Residue replacements in a nanobody designed against a ribonuclease P protein

The target was the ribonuclease P protein component from a Rhodothermaceae bacterium.

Target sequence: MGAAPVQRFPRSMRLKRRRLIRSLFDRSNPEVESVVTANIRILYRFVPRSATGTDAPVQVGFAPGRCRNAVQRNRLRRCMREAWRTHQYLINPKNFPSAESLILMILVRSPKHVEKLSKDIVQAMRSLSNRLNRYQEGVTSGP

Starting nanobody (VHH), numbered sequentially along the chain: QVQLVESGGGLVQPGRSLRLSCAASGYILSVNGMAWYRQAPGKQRELVASIKLDGSTYYADSVKGRFTISRDNGKNTVYLQMNSLKPEDTAVYYCNVGPFRYWGQGTQVTVSS

Predicted complex (target, then binder):
Amino acid sequence: MGAAPVQRFPRSMRLKRRRLIRSLFDRSNPEVESVVTANIRILYRFVPRSATGTDAPVQVGFAPGRCRNAVQRNRLRRCMREAWRTHQYLINPKNFPSAESLILMILVRSPKHVEKLSKDIVQAMRSLSNRLNRYQEGVTSGP
Amino acid sequence: QVQLVESGGGLVQPGRSLRLSCAASGYILSVNGMAWYRQAPGKQRELVASIKLDGSTYYADSVKGRFTISRDNGKNTVYLQMNSLKPEDTAVYYCNVGPFRYWGQGTQVTVSS
Repeated sequence: MGAAPVQRFPRSMRLKRRRLIRSLFDRSNPEVESVVTANIRILYRFVPRSATGTDAPVQVGFAPGRCRNAVQRNRLRRCMREAWRTHQYLINPKNFPSAESLILMILVRSPKHVEKLSKDIVQAMRSLSNRLNRYQEGVTSGP
Repeated sequence: QVQLVESGGGLVQPGRSLRLSCAASGYILSVNGMAWYRQAPGKQRELVASIKLDGSTYYADSVKGRFTISRDNGKNTVYLQMNSLKPEDTAVYYCNVGPFRYWGQGTQVTVSS
């Protein structure tokens, strides 16, 4: 029996810089890509680590979308955060470009099915993980 | 080892066409987007055209209607069809594969009488 590792989500992993967040919503920016599920969209790109203001290799933000009230918005945000926190191991920074950080925003597309939101986030994270790993097929360090 | 090789540049007269190619190796275009940039002497590199994973495209205003970006995932290659070329299109053209910011060496396009 082994204890599950502590899955922390410290402030350094939170995407807060407005300029970086804005860059993820710039549709003309070819560095931005997306993963889409029924209820979730992830927008992501790499930036120099120095641009993030931290040493964290990944920063994430959450956009629960338009909600009837603050209670629903806070509930959605907490759900999104927990799904990310418990599955962040899927995103392995070992193979990121040197001195770069992944920044991403997770957006709710349809808030009607809050109980299914976690599953969609995890599905989107698995899809992202597959893309990040597959780009490395045939990419190796030289001898 | 990611390698991007641009080709298809050259010297052409105004009004003519060129087709640029960017062949990628060590990288899978079917799971990533692609962009063409250009840089004229003394100017900053500017985005010309891009194609995302979902097939959506973007074009700079200066090339809309004249340039077309496309890709062939089976050949791991992206193309830029450049029609009605103008002297202002003279530049080194670079392909770039996002989101990972890999760059090719560039191919020179010169439009002159």

All structures and effects on binding described here were computed, and none was measured experimentally.

1. The replacement Lys52Tyr altered a CDR2 lysine that hydrogen-bonded to the backbone of target Val32. By the model, this variant was far less likely to bind than the starting design, which remained the baseline. No reliable pose was obtained. A rigid aromatic ring probably could not reach the target backbone as the long, flexible lysine had.

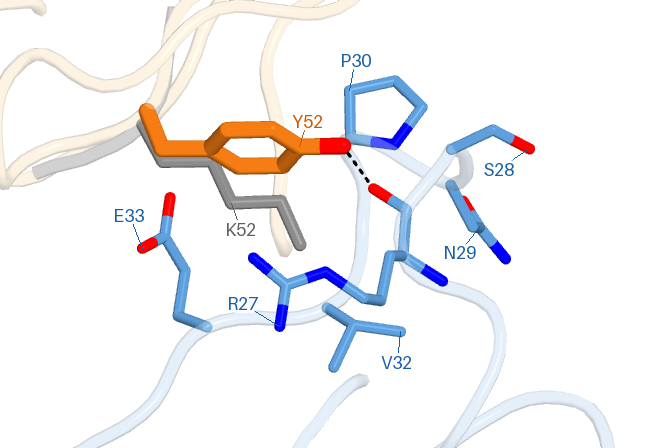
Lys52Tyr near target Asn29, Pro30 and Val32, with the old side chain in gray, the new one in orange and target residues in blue. Each close-up shows one of several predicted models, with close polar atoms joined by dashes; only those that persist from model to model count as bonds in the text.

2. In CDR1, Asn32Lys replaced an asparagine that only grazed target Glu33 and Tyr135. The model judged binding less likely, and the baseline was retained. The variant could not be placed with confidence. Although a lysine might have paired with the glutamate, the site may have lacked room for a longer side chain.

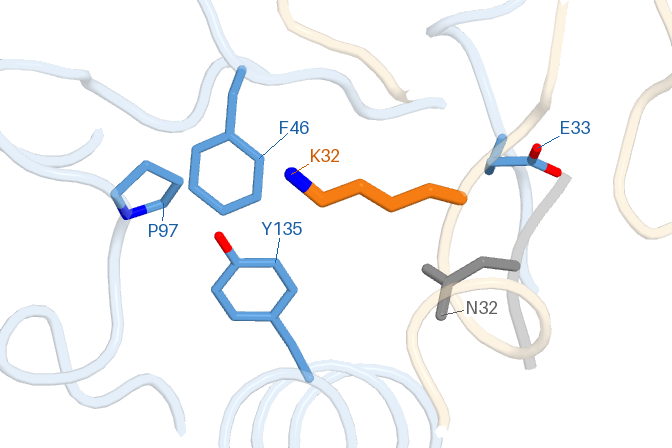
Asn32Lys with target Glu33, Phe46, Pro97 and Tyr135.

3. Ser50Glu changed a small CDR2 residue that rested against target Pro30. This variant was predicted to be less likely to bind and was set aside. Its pose was uncertain, but a large, charged group would plausibly fit poorly against a proline ring, which offers nothing to compensate for burying a charge.

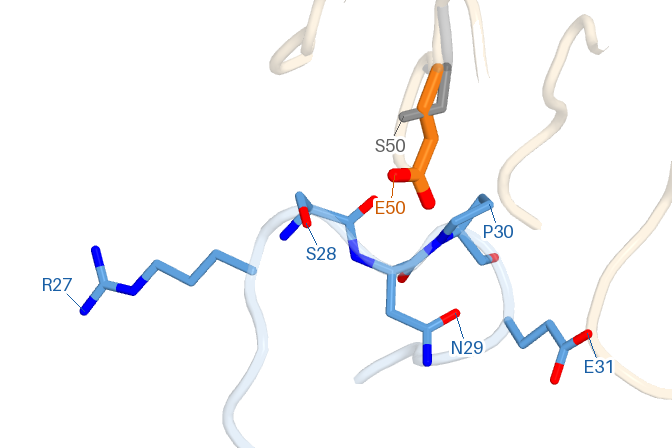
Ser50Glu overlaid on the baseline pose, near target Asn29, Pro30 and Glu31.

4. Gly33His added a side chain to a CDR1 position whose backbone hydrogen-bonded to target Glu33. Binding became less likely in the model, so the glycine stayed. No dependable complex emerged. The histidine ring may have crowded a place where the nanobody backbone approached the target closely.

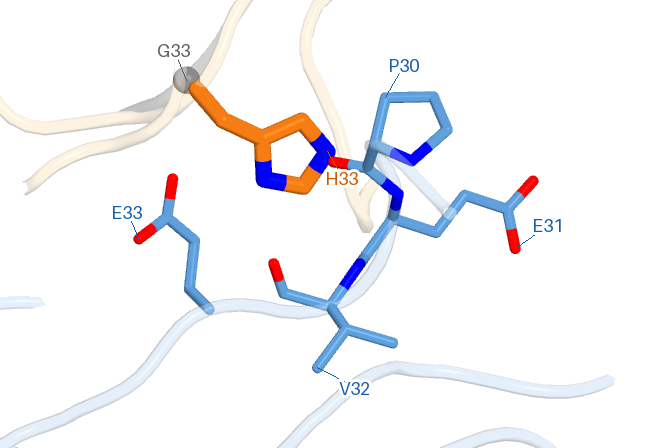
Gly33His superimposed on the baseline pose, beside target Pro30 through Glu33.

5. Two replacements were made together, Leu29Phe in CDR1 and Gly98Tyr in CDR3. The leucine had no consistent target contact, and the glycine lay just within reach of target Pro30. The model found the variant more likely to bind, and it became the baseline. Phe29 still lacked a steady partner, whereas Tyr98 packed against target Pro30 and Glu31. Nanobody Tyr27 also gained contact with target Glu137, while framework Val2 lost contact with target Val139. The tyrosine may have filled a gap, although neither replacement was tested alone.

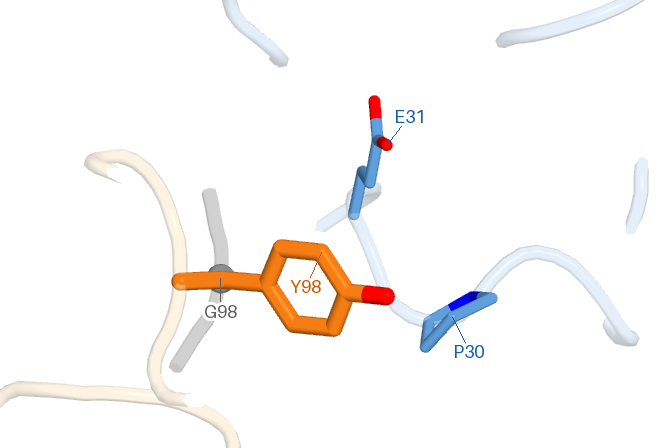
Gly98Tyr beside target Pro30 and Glu31.

6. Lys52Asn shortened the CDR2 lysine, which in this baseline bonded to the backbone of target Val32 and lay against target Glu33. The predicted likelihood of binding fell sharply, and the variant was dropped. Its position on the target was unresolved. Since a small polar residue and a large aromatic one had both fared badly, this position seemed to need the reach of lysine, its charge, or both.

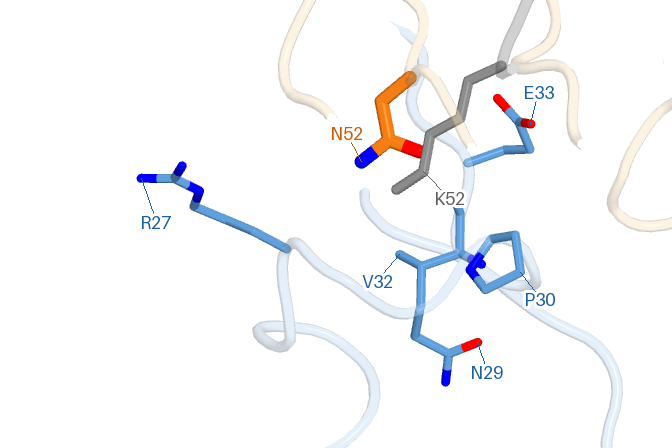
Lys52Asn with target Asn29, Pro30, Val32 and Glu33.

7. Ile28Thr put a smaller, polar residue at a CDR1 position with no stable target contact. By the model, the variant was about as likely to bind as the baseline, which was kept. Thr28 packed against target Gly138 and formed a backbone-to-backbone hydrogen bond with it, but nanobody Tyr27 lost its contact with target Glu137. The gain and loss may have offset each other.

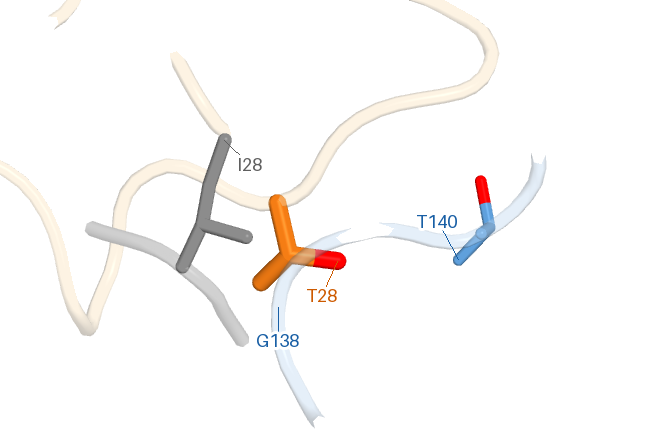
Ile28Thr near target Gly138 and Thr140.

8. Leu53Val shortened a CDR2 residue that packed against target Glu33 and Arg131 and hydrogen-bonded to that glutamate through its own backbone. The variant was more likely to bind in the model and was carried forward. Valine kept the same contacts, and nanobody Tyr27 lost its packing against target Glu137, so the contacts did not explain the gain. A side chain branched at the β-carbon may have steadied the local backbone.

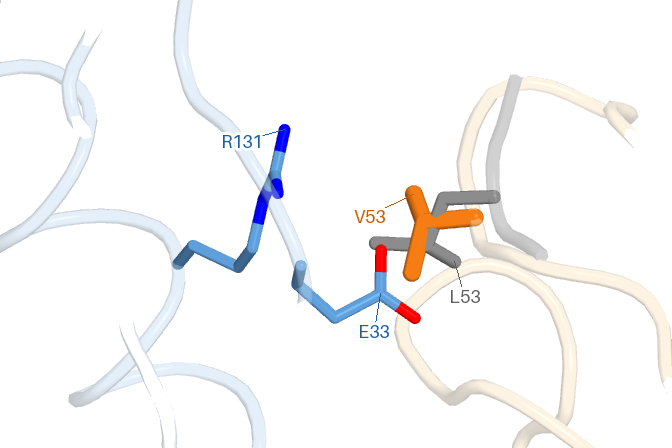
Leu53Val with target Glu33 and Arg131.

9. In CDR3, Pro99Lys replaced a proline seated against target Phe46 and Tyr135. The model rated this variant much less likely to bind, leaving the baseline unchanged. The nanobody shifted, and Lys99 merely brushed target Glu31. Nanobody Lys52 lost a hydrogen bond to the backbone of target Asn29 and its contact with target Glu33, while nanobody Phe100 parted from target Pro97. A flexible, charged chain was probably a poor substitute for a compact ring that both shaped the loop and suited the aromatic patch.

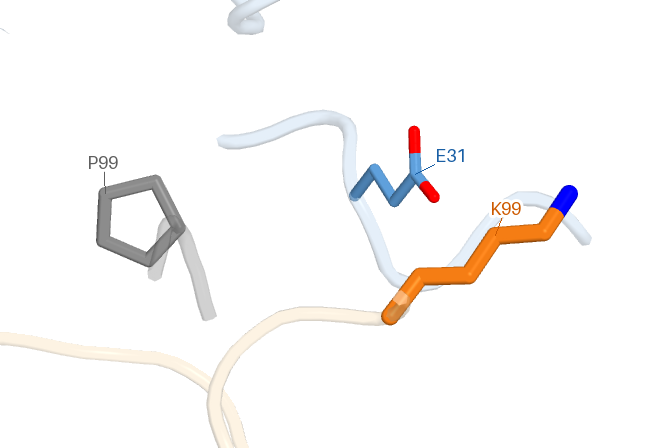
Pro99Lys near target Glu31, with the baseline nanobody overlaid on the variant's pose.

10. Asp54Gly removed a CDR2 side chain that made only marginal contact with target Ser34. The modelled likelihood of binding was essentially unchanged, and the replacement was not adopted. Glycine made no persistent contact, suggesting that the aspartate had contributed little at this edge of the interface.

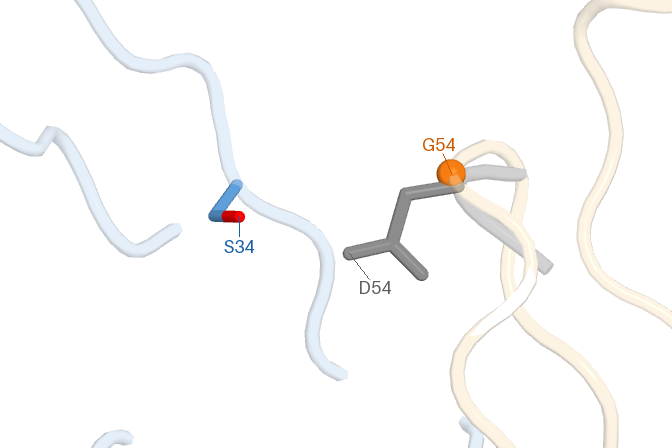
Asp54Gly beside target Ser34.

11. Val31Asp in CDR1 was combined with Tyr102Met in CDR3. The valine had packed against target Arg134 and Tyr135, while the tyrosine had only skimmed target Val139. Binding was about equally likely by the model, so the baseline stood. Asp31 formed a salt bridge with target Arg134, contacted target Arg131 and made a backbone hydrogen bond to target Tyr135; Met102 remained peripheral. However, nanobody Ala35 and Lys52 lost their packing against target Pro30 and Glu33, respectively. These losses, or the cost of stripping water from the aspartate, may have cancelled the new interactions.

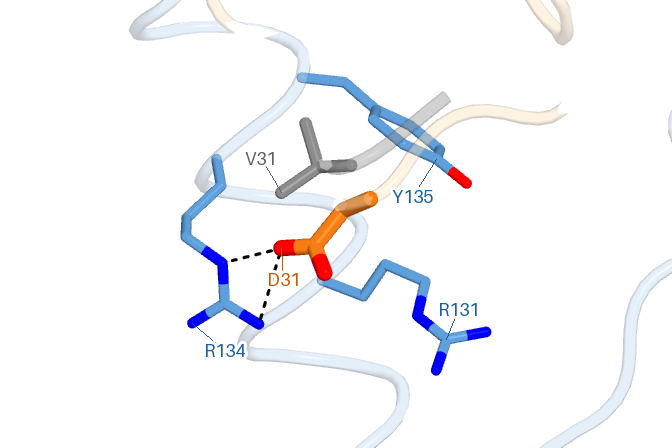
Val31Asp with target Arg131, Arg134 and Tyr135.

12. Gly26Ala and Gly33His replaced two CDR1 glycines. In this baseline, the first lightly touched target Gly138 and Val139, and the second was in slight contact with target Glu33. The pair made binding far less likely in the model and was discarded. No trustworthy pose was found. Gly33His had been unfavorable alone and probably contributed again, but the baseline had since changed, leaving the alanine's share uncertain.

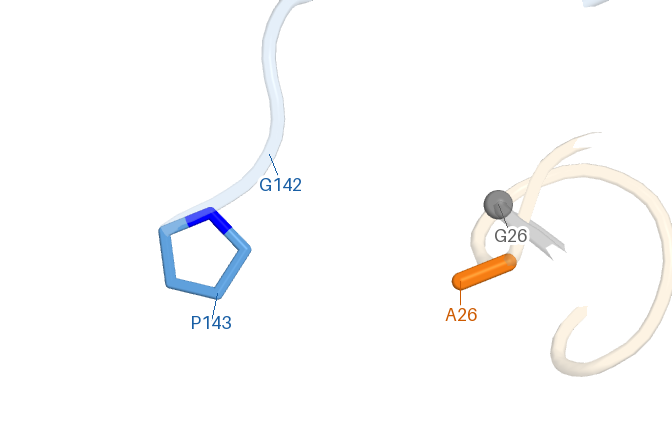
Gly26Ala with target Gly142 and Pro143.

13. Ser50Gly removed the CDR2 side chain lying against target Pro30. The variant was much less likely to bind, according to the model, and serine was retained. The complex could not be predicted with confidence. Together with Ser50Glu, this suggested a narrow tolerance: glutamate may have been too large or too charged, while glycine may have left a cavity or loosened the strand.

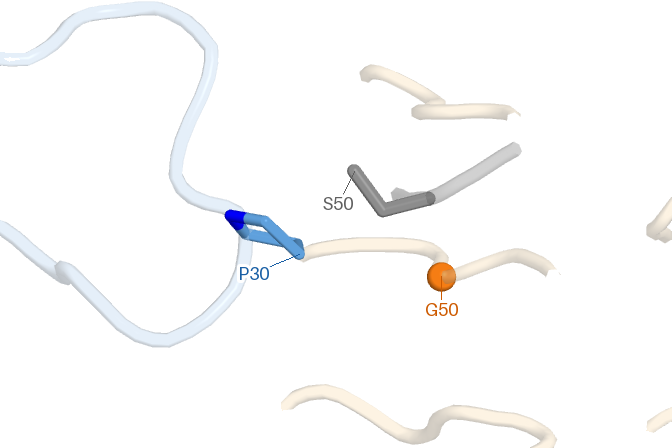
Ser50Gly beside target Pro30.

14. Pro99Met exchanged the CDR3 proline on target Phe46 and Tyr135 for a flexible, nonpolar residue. A large drop in the predicted likelihood of binding followed, and the baseline was kept. Met99 packed against target Tyr44 and Phe46, but nanobody Ser50 lost contact with target Pro30, and nanobody Arg101 lost its hydrogen bond to the backbone of target Phe46. Hydrophobicity alone thus appeared insufficient, and both replacements at this position pointed to a role for proline in holding the loop's shape.

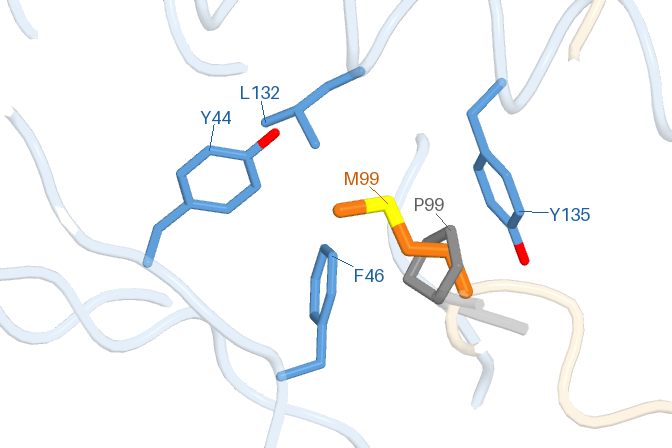
Pro99Met among target Tyr44, Phe46, Leu132 and Tyr135.

15. Val53Ile enlarged the CDR2 valine, which contacted target Glu33 and Arg131 and bonded to the glutamate through its backbone. The model judged the variant more likely to bind, and it became the baseline. Ile53 preserved those interactions. In CDR1, the Gly26 backbone gained hydrogen bonds with target Thr140, and Tyr27 bonded to the backbone of target Tyr135. Isoleucine may have combined the β-branching of valine with the bulk of leucine, although its connection to the CDR1 changes was unclear.

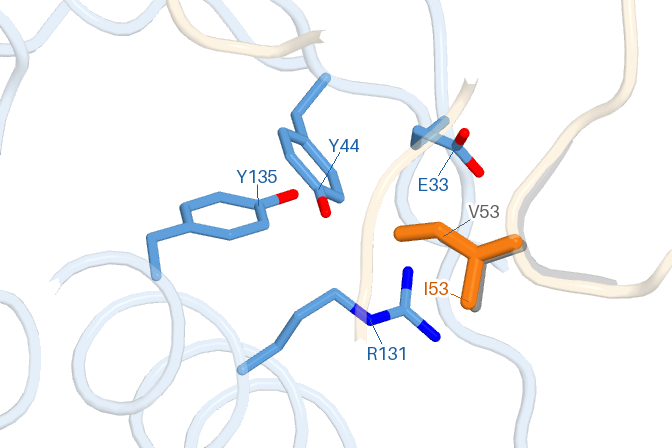
Val53Ile with target Glu33, Tyr44, Arg131 and Tyr135.

16. Ile28Leu moved the branch point of a CDR1 residue that now packed against target Thr140 and shared a backbone hydrogen bond with target Gly138. By the model, binding was less likely, and isoleucine stayed. Leu28 touched target Gly138 without that bond. Nanobody Gly26 traded its backbone pairing with target Thr140 for one with Val139, and nanobody Tyr27 paired with target Gly138 while losing its bond to Tyr135. The β-branching shared by isoleucine and the threonine tolerated earlier may have helped align the two backbones.

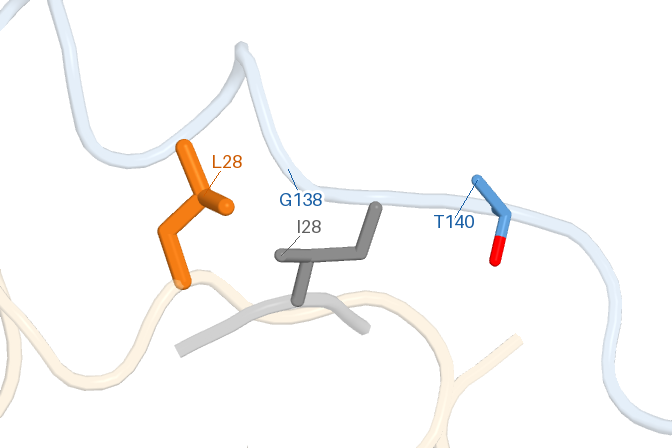
Ile28Leu near target Gly138 and Thr140.

17. Phe100Pro and Arg101Asn changed adjacent CDR3 residues. The phenylalanine only grazed target Tyr135. The arginine formed salt bridges with target Glu31 and Glu100, packed against the latter and bonded to the backbone of target Phe46, despite lying near target Arg45. The variant was predicted to be less likely to bind and was not kept. In a shifted pose, Pro100 and Asn101 scarcely reached target Val139 and Glu31, respectively. Nanobody Tyr98 picked up a bond to the target Phe46 backbone, but CDR1 lost its bonds to target Thr140 and Tyr135. Losing the salt bridges plausibly mattered, although the proline's effect could not be separated.

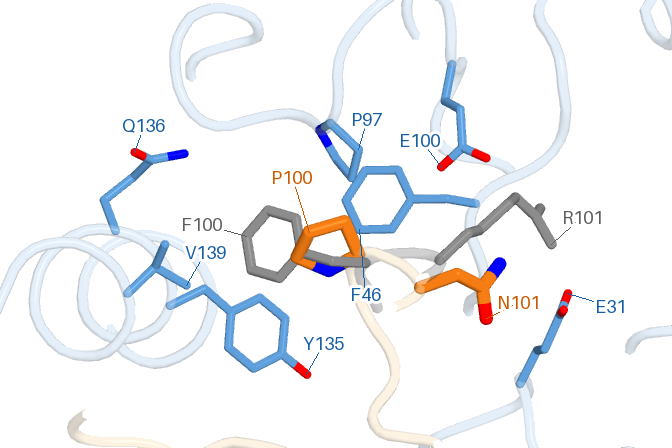
Phe100Pro and Arg101Asn with target Glu31, Phe46, Glu100, Tyr135 and Val139.

18. Arg101Asp reversed the charge of the CDR3 arginine that bridged target Glu31 and Glu100 and bonded to the target Phe46 backbone. The model found binding far less likely, and the baseline remained. Asp101 had no lasting target contact, the pose moved, and the CDR1 bonds to target Thr140 and Tyr135 disappeared. The glutamates that had attracted the arginine probably repelled the aspartate, and nearby target Arg45 apparently did not compensate.

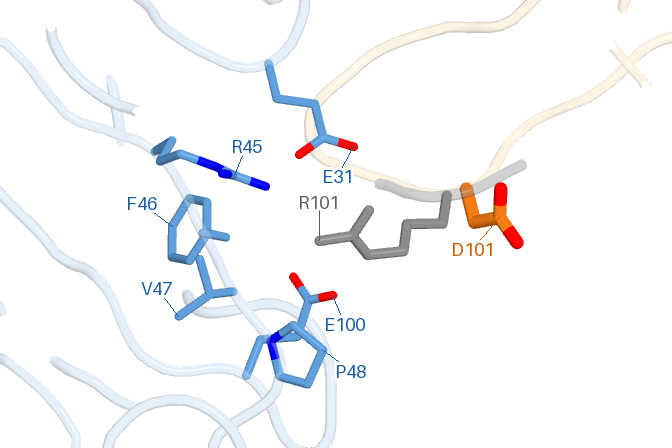
Arg101Asp with target Glu31, Arg45, Phe46 and Glu100.

The best design overall was variant 15, which carried Leu29Phe, Leu53Ile and Gly98Tyr relative to the start. By the model, it was far more likely to bind than the starting nanobody, and its interface was predicted with confidence.

Final sequence: QVQLVESGGGLVQPGRSLRLSCAASGYIFSVNGMAWYRQAPGKQRELVASIKIDGSTYYADSVKGRFTISRDNGKNTVYLQMNSLKPEDTAVYYCNVYPFRYWGQGTQVTVSS

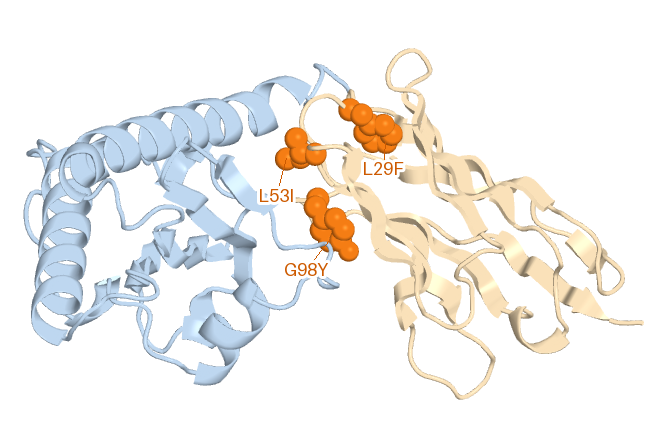
The final complex, with the target in pale blue, the nanobody in pale orange and side chains that differ from the start as orange spheres.

Taken together, the predictions favored a binder that fitted closely around target Pro30, using Ala35, framework Leu47, a small serine at position 50 and a tyrosine at 98, the last tested only alongside Phe29. In CDR2, they favored a long, positive Lys52 reaching the backbone of target Asn29 and Val32, and a β-branched hydrophobic residue at 53, preferably isoleucine, against target Glu33 and Arg131. In CDR3, they favored a rigid Pro99 against target Phe46, Pro97 and Tyr135, and a positive Arg101 between target Glu31 and Glu100. CDR1 did best with its backbone paired to target Gly138 and Thr140 and with isoleucine at 28, while the changes tried at nanobody positions 31, 54 and 102 made little net difference. The predictions argued against an acidic residue at nanobody position 101, lysine or methionine at 99, tyrosine or asparagine at 52, glutamate or glycine at 50, leucine at 28, and the larger side chains tried at 32 and 33.